Designing a nanobody against a response regulatory domain

How does a binder grip a surface where greasy and charged side chains sit side by side? Covering nonpolar groups is usually favorable, but taking water away from a charge is costly unless a partner replaces it. The target here, a response regulatory domain-containing protein, poses this problem across helices, a strand and loops.

Target sequence: MTQASILLVEDEALIRMMLVQMVEELGHTVIAEAASVDDGRSVAQIEGYDLAILDINLDGMSVRPVAEAVRSRGLPFFFLSGYGSSGVPHGFEGTPVLAKPCTLDRLKDTIDAVLPNGKT

Starting nanobody: QVQLVESGGGLVQPGGSLRLSCAASGFNFRYRFMNWVRQPPGKGLEWVSDISFGSGHTTYVDSVEGRFTIIRDNDKKMVYLQMTSLKTEDTAVYYCAKDFGRGLGDLFGHEGQGTQVTVSS

A model of the two together, with the target as the first chain:
């Protein structure tokens, strides 16, 4: 089992809290959270996260600037999609997408799929 | 070890004011949302408010909006809840939390006893 430090970007407080709980149940740690594009860009710059989980739509704004920041650092990420959500941001068409609400098993599988093999 | 220690509660008349404090340690406080949660007598936990790092994003439960203000000081690892226009319905034990398990009714990693606010005429 690989333990990862996770950056979470989600604007809906109850969903964000549930996701933190689920991530930590899986044995990972959420070390940073954001609910806006501006805060997301700021936390994407911090040291020490292994993976980002990014809601596609942040209060009506695209998460694309945050995804660009994470990708520029060479770190893995995937998107969360709500009902009626738009598709992935332009330029990220191959990035995994997890529908909300999700089960613990689907979250686990998605995290495992994006983490590099042998990540400490 | 995560530690969250609340203080500043007391007995106050309706319409009064109190400022609650929470001292945090043992986790990456700066980059996490912080929450206030309360437990009215004989009832379950009720989420009250949250605040982002940087303090640019705050939310409140409808019943306290306009009366309560959540504040943080990242350098001191402190969270505050400024309460004004207090009502008897605000009577509760108040807790700060980095995590709140809504479906479990639990404060994950919380070791403090909370701080009692009693609003009584």
């Amino acid at each position: 089992m690989t333990q990862a430090s996770i950056l979470l970007v989600e604007d809906e407080a109850l969903i964000r809290m549930m996701l933190v709980q689920m991530v930590e149940e899986l044995g990972h740690t959420v070390i940073a959270e954001a609910a806006s594009v501006d805060d997301g860009r700021s936390v994407a710059q911090i040291e020490g996260y292994d993976l980002a989980i990014l809601d596609i739509n942040l209060d009506g704004m695209s998460v694309r600037p945050v995804a660009e920041a994470v990708r520029s650092r060479g770190l893995p990420f995937f998107f969360l999609s709500g009902y009626g959500s738009s598709g992935v941001p332009h330029g990220f068409e191959g990035t995994p997408v997890l529908a909300k609400p999700c089960t613990l098993d689907r979250l686990k599988d998605t995290i495992d799929a994006v983490l590099p093999n042998g990540k400490t | 070890q995560v530690q969250l220690v609340e203080s500043g509660g007391g007995l106050v008349q309706p319409g009064g004011s109190l400022r609650l404090s929470c001292a945090a340690s043992g986790f990456n406080f700066r980059y996490r949302f912080m929450n206030w949660v309360r437990q009215p007598p004989g009832k379950g936990l009720e989420w009250v408010s949250d605040i982002s790092f940087g303090s640019g994003h705050t939310t409140y439960v409808d019943s306290v909006e306009g009366r309560f203000t959540i504040i943080r000081d990242n350098d001191k690892k402190m969270v505050y809840l400024q309460m004004t226009s207090l009502k008897t319905e605000d009577t509760a034990v108040y807790y700060c939390a980095k995590d709140f398990g809504r479906g479990l009714g639990d404060l994950f990693g919380h070791e403090g006893q909370g701080t009692q606010v009693t609003v009584s005429s």

All structures and outcomes here are computed predictions, and none has been checked by experiment. Residues are numbered sequentially along each chain, without an antibody numbering scheme. Each candidate is compared with the parent, the best design so far, and its substitutions carry forward only if it improves on that parent.

1. What does R32N + F33K do in CDR1? Result: The pair is predicted to destabilize the complex. In the parent, Arg32 forms a salt bridge with target Glu33, while Phe33 rests against target Arg16, Glu33, Ala34 and Ala35. The candidate has no reliable modelled position, so its contacts are unknown.

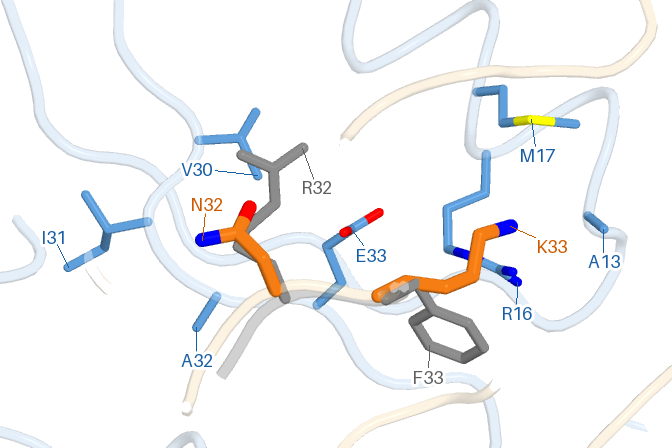
R32N + F33K overlaid on the parent's pose near target Arg16 and Glu33, with old side chains gray, new ones orange and target residues blue. The close-ups each come from a single predicted structure, whose polar contacts are dashed; the discussion ignores those that don't recur across predictions.

2. How does R32H + G101V fare? Result: It is predicted to destabilize the complex. The parent's Arg32 lies along target Val30, Ile31 and Glu33, whereas its Gly101 makes no lasting contact. Histidine may lack arginine's reach, but the candidate's placement is too uncertain to tell.

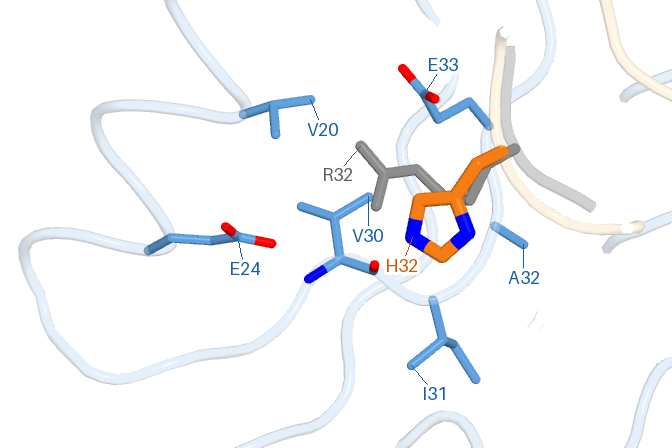
R32H on the parent's pose, beside target Val30, Ile31 and Glu33.

3. What happens with Y31W + R32D? Result: Destabilization is again predicted. The binder's Tyr31 normally touches target Ala32 and Ile46, and its backbone hydrogen-bonds to that of Glu33. No dependable arrangement emerges for the candidate, though the new aspartate could plausibly repel target Glu33.

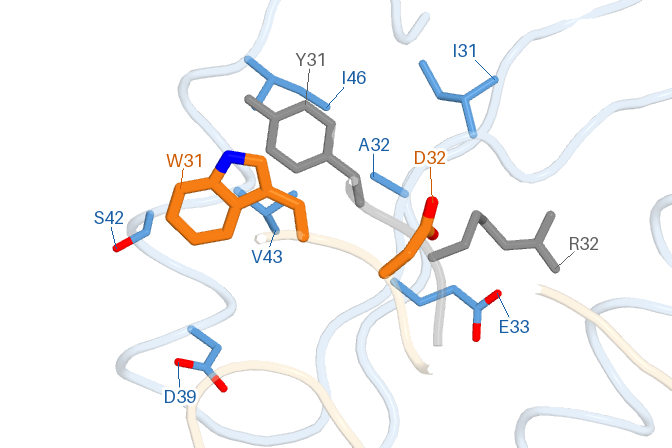
Y31W + R32D with target Ala32, Glu33 and Ile46.

4. What is the effect of D50E + D99L? Result: Predicted stability is essentially unchanged, so the parent stays. The binder's Glu50 preserves the salt bridge to target Arg16. Its Leu99 replaces an acid near target Glu24 and meets Met17 and Val20. That looks favorable, and the contacts do not explain the lack of gain.

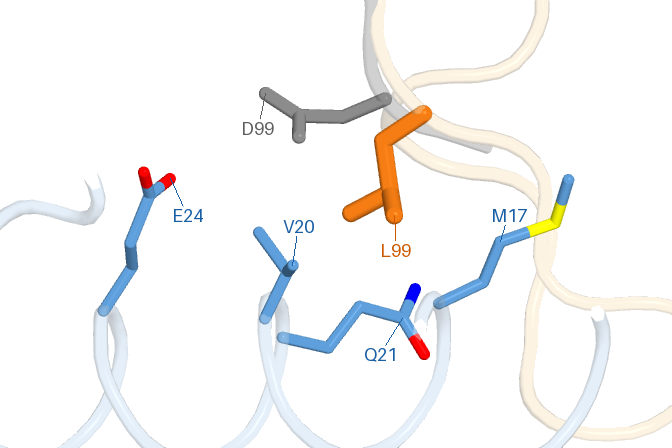
D99L among target Met17, Val20, Gln21 and Glu24.

5. What comes of G54N + F108L? Result: These substitutions are predicted to stabilize the complex greatly, and the candidate becomes the parent. In CDR2, Asn54 hydrogen-bonds to target Asp39, where glycine had no steady contact. The binder's Leu108 gives up phenylalanine's contact with target Gln21, while its Asp99 now reaches target Val20. The new hydrogen bond is a plausible cause, but neither substitution is tested alone.

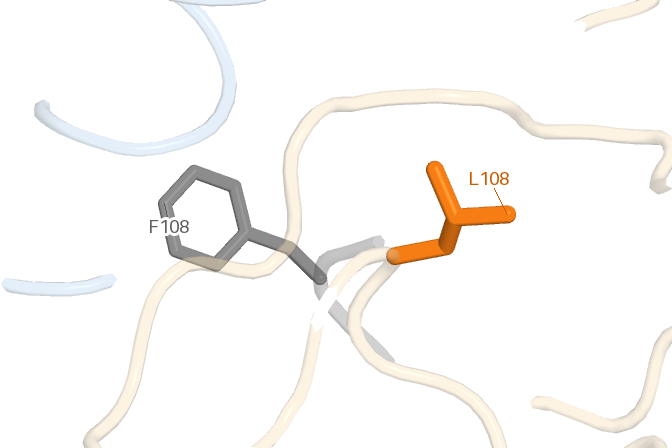
F108L with the old binder laid onto the new pose, and no target residue near enough to draw.

6. How does the complex respond to F33R + G101H? Result: The prediction is strong destabilization, with no trustworthy binding geometry. The parent's Gly101 only grazes target Gln21, but its Phe33 lies against target Arg16. An arginine there might exchange aromatic packing for charge repulsion.

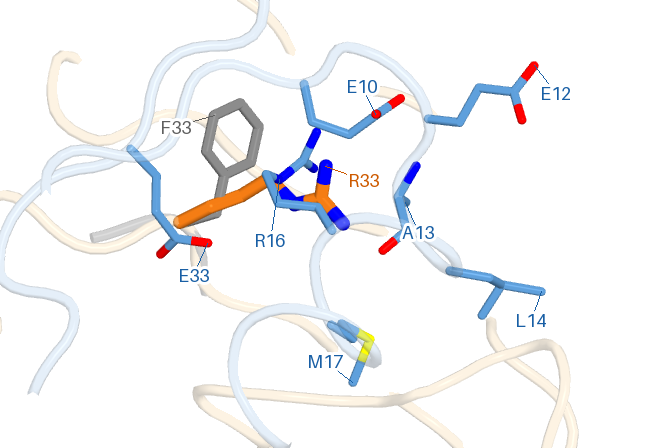
F33R on the parent's pose, near target Ala13, Arg16 and Glu33.

7. What about F33Y + H57V? Result: This candidate is predicted to destabilize the complex markedly. The binder's Tyr33 gains a hydrogen bond to the backbone of target Ala35 but stops packing against Ala34 and Ala35. Its Val57 loses histidine's contact with the same Ala35, and its Asp99 leaves target Val20. One polar bond may be poor compensation for that lost packing.

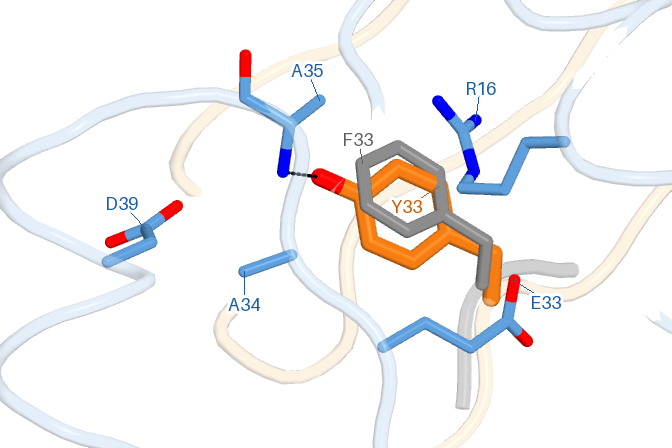
F33Y beside target Arg16, Glu33, Ala34 and Ala35.

8. Where does N35E + F100W lead? Result: A large loss of stability is predicted. The parent's Phe100 covers target Leu14, Met17 and Met18, and its Asn35 also touches Met17. Tryptophan merely brushes that methionine, and glutamate finds no steady partner, suggesting a poor fit to this greasy patch. Binder Lys98 also loses its salt bridge to target Glu24.

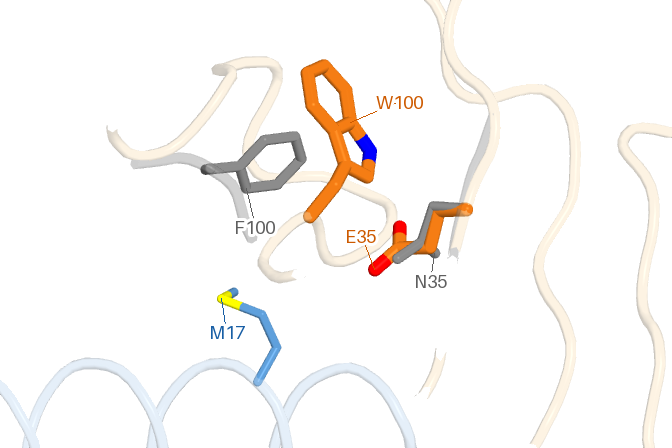
N35E + F100W near target Met17, with the old binder laid onto the new pose.

9. What does Y31G + G101S do? Result: It is predicted to destabilize the complex severely. Glycine removes the binder ring that lies against target Ala32 and Ile46, and may loosen the backbone that pairs with target Glu33. The candidate cannot be placed reliably, and serine's role is unclear.

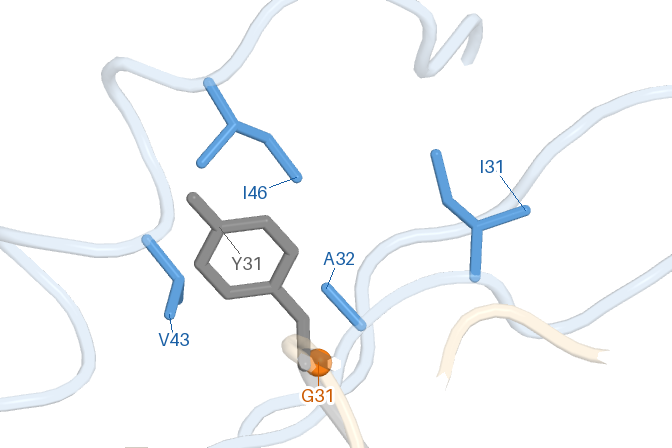
Y31G with target Ile31, Ala32, Val43 and Ile46.

10. How does Y31V + F33R compare? Result: The modelled complex is far less stable. Two CDR1 rings that flank target Glu33 disappear together, and no convincing pose results. Lost aromatic packing is a reasonable explanation, though the two effects cannot be separated.

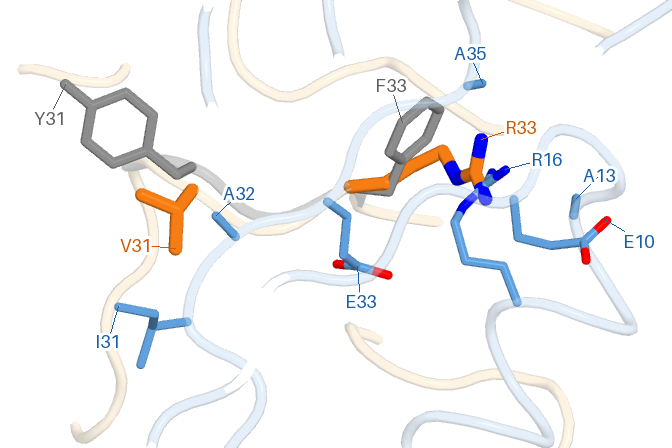
Y31V + F33R on the parent's pose, near target Arg16, Ala32 and Glu33.

11. What follows from N54G + R102K? Result: The pair is predicted to destabilize the complex substantially. Restoring the binder's Gly54 removes the hydrogen bond to target Asp39. Its Arg102 only skims target Gln21 and Glu25, and lysine still skims Gln21. This points toward the hydrogen bond as the larger loss, without isolating it.

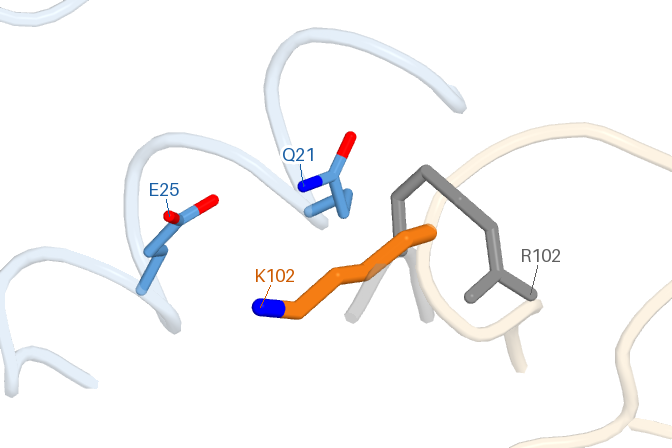
R102K near target Gln21 and Glu25.

12. What is the outcome of D50G + N54S? Result: Predicted stability falls. The binder's Ser54 still hydrogen-bonds to target Asp39, but its Gly50 cannot pair with target Arg16. The bridge from binder Lys98 to target Glu24 also disappears. Those lost charge pairs probably outweigh a new contact between binder Tyr31 and target Val43.

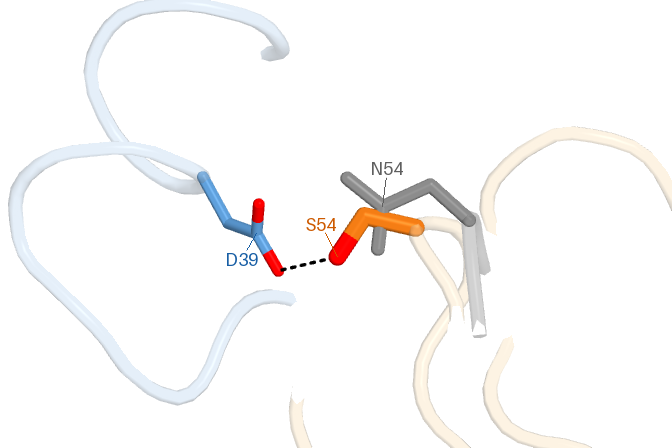
N54S beside target Asp39.

13. How does H57K + G101V turn out? Result: It is predicted to destabilize the complex sharply. The binder's Lys57 keeps the contact with target Ala35 and adds a hydrogen bond to the Asp11 backbone, while its Val101 settles against target Gln21. These local gains do not explain the outcome. The cost may lie in CDR3, where Lys98 and Asp99 part from target Glu24 and Val20, respectively.

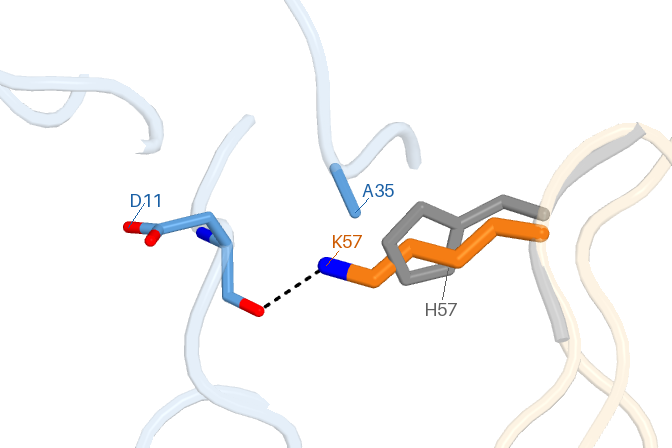
H57K with target Asp11 and Ala35.

14. What happens with N28P + R32M? Result: The combination is predicted to stabilize the complex, and both substitutions carry forward. The binder's Pro28 keeps asparagine's contact with target Ile31 and adds Thr29. Its Met32 gives up the salt bridge to target Glu33 and a hydrogen bond to the Val30 backbone, but retains arginine's packing and adds target Val20. A long, flexible side chain may matter more here than charge, and proline may also stiffen the loop.

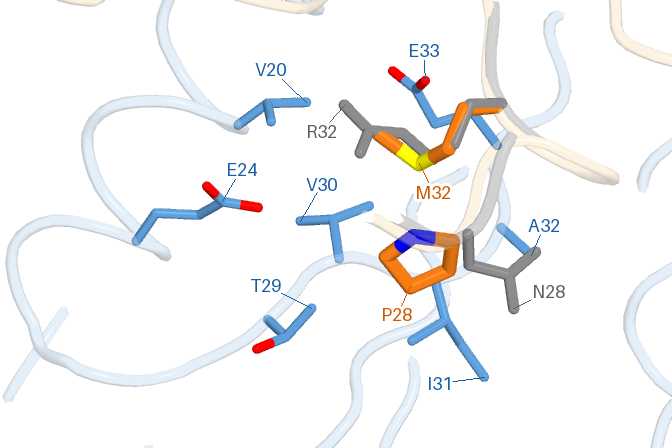
N28P + R32M near target Val20, Thr29, Val30, Ile31 and Glu33.

15. What does F33L + D99E bring? Result: Strong destabilization of the complex is predicted. The binder's Leu33 keeps phenylalanine's partners, while its Glu99 trades target Val20 and Gln21 for Met17 and sits near negatively charged Glu33 instead of Glu24. Binder Asn54, His57 and Phe100 lose their contacts with target Asp39, Ala35 and Leu14, respectively, suggesting a wider shift in fit.

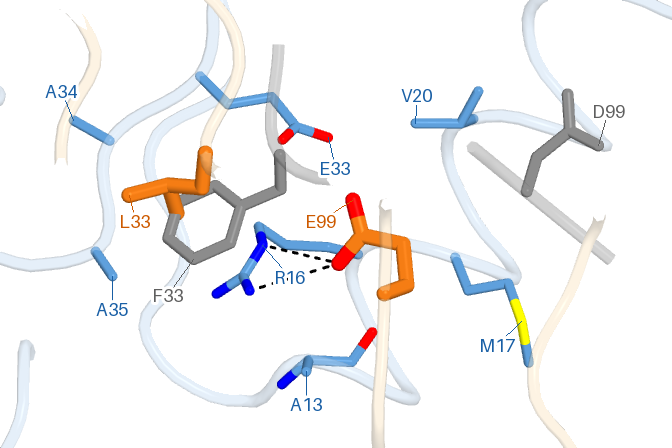
F33L + D99E among target Arg16, Met17, Val20 and Glu33.

The best design overall is candidate 14, carrying N28P + R32M + G54N + F108L. Its interface is modelled with confidence, and its complex is predicted to be far more stable than the starting one.

Final sequence: QVQLVESGGGLVQPGGSLRLSCAASGFPFRYMFMNWVRQPPGKGLEWVSDISFNSGHTTYVDSVEGRFTIIRDNDKKMVYLQMTSLKTEDTAVYYCAKDFGRGLGDLLGHEGQGTQVTVSS

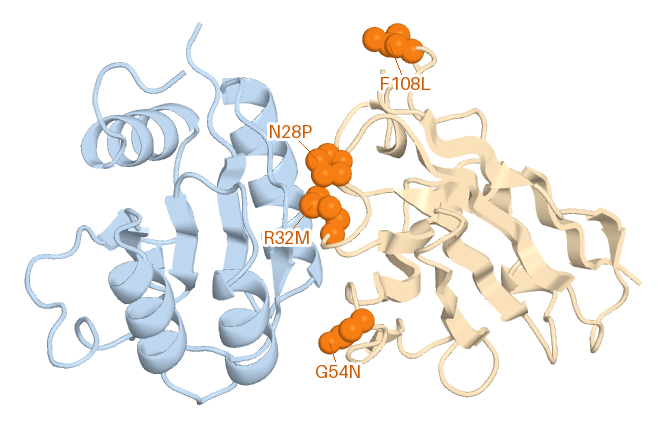
The final complex, with the target pale blue, the binder pale orange and the side chains of N28P + R32M + G54N + F108L as orange spheres.

What does this target want from a binder? The predictions favor aromatic rings in three places: Tyr31 against target Ala32 and Ile46, Phe33 against target Arg16 and the strand, and Phe100 over target Leu14, Met17 and Met18. Binder Pro28 and Met32 together extend the nonpolar packing, and His57 covers target Ala35. Around these, the favored design matches charges with polar partners: binder Asp50 with target Arg16, binder Lys98 with target Glu24, and a hydrogen-bond donor at binder position 54 with target Asp39.

Because substitutions come in pairs, single-position lessons remain inferences. Still, the predictions argue against replacing the three rings, even conservatively, against shorter polar residues at binder position 32, and against gaining a local contact at the expense of those elsewhere.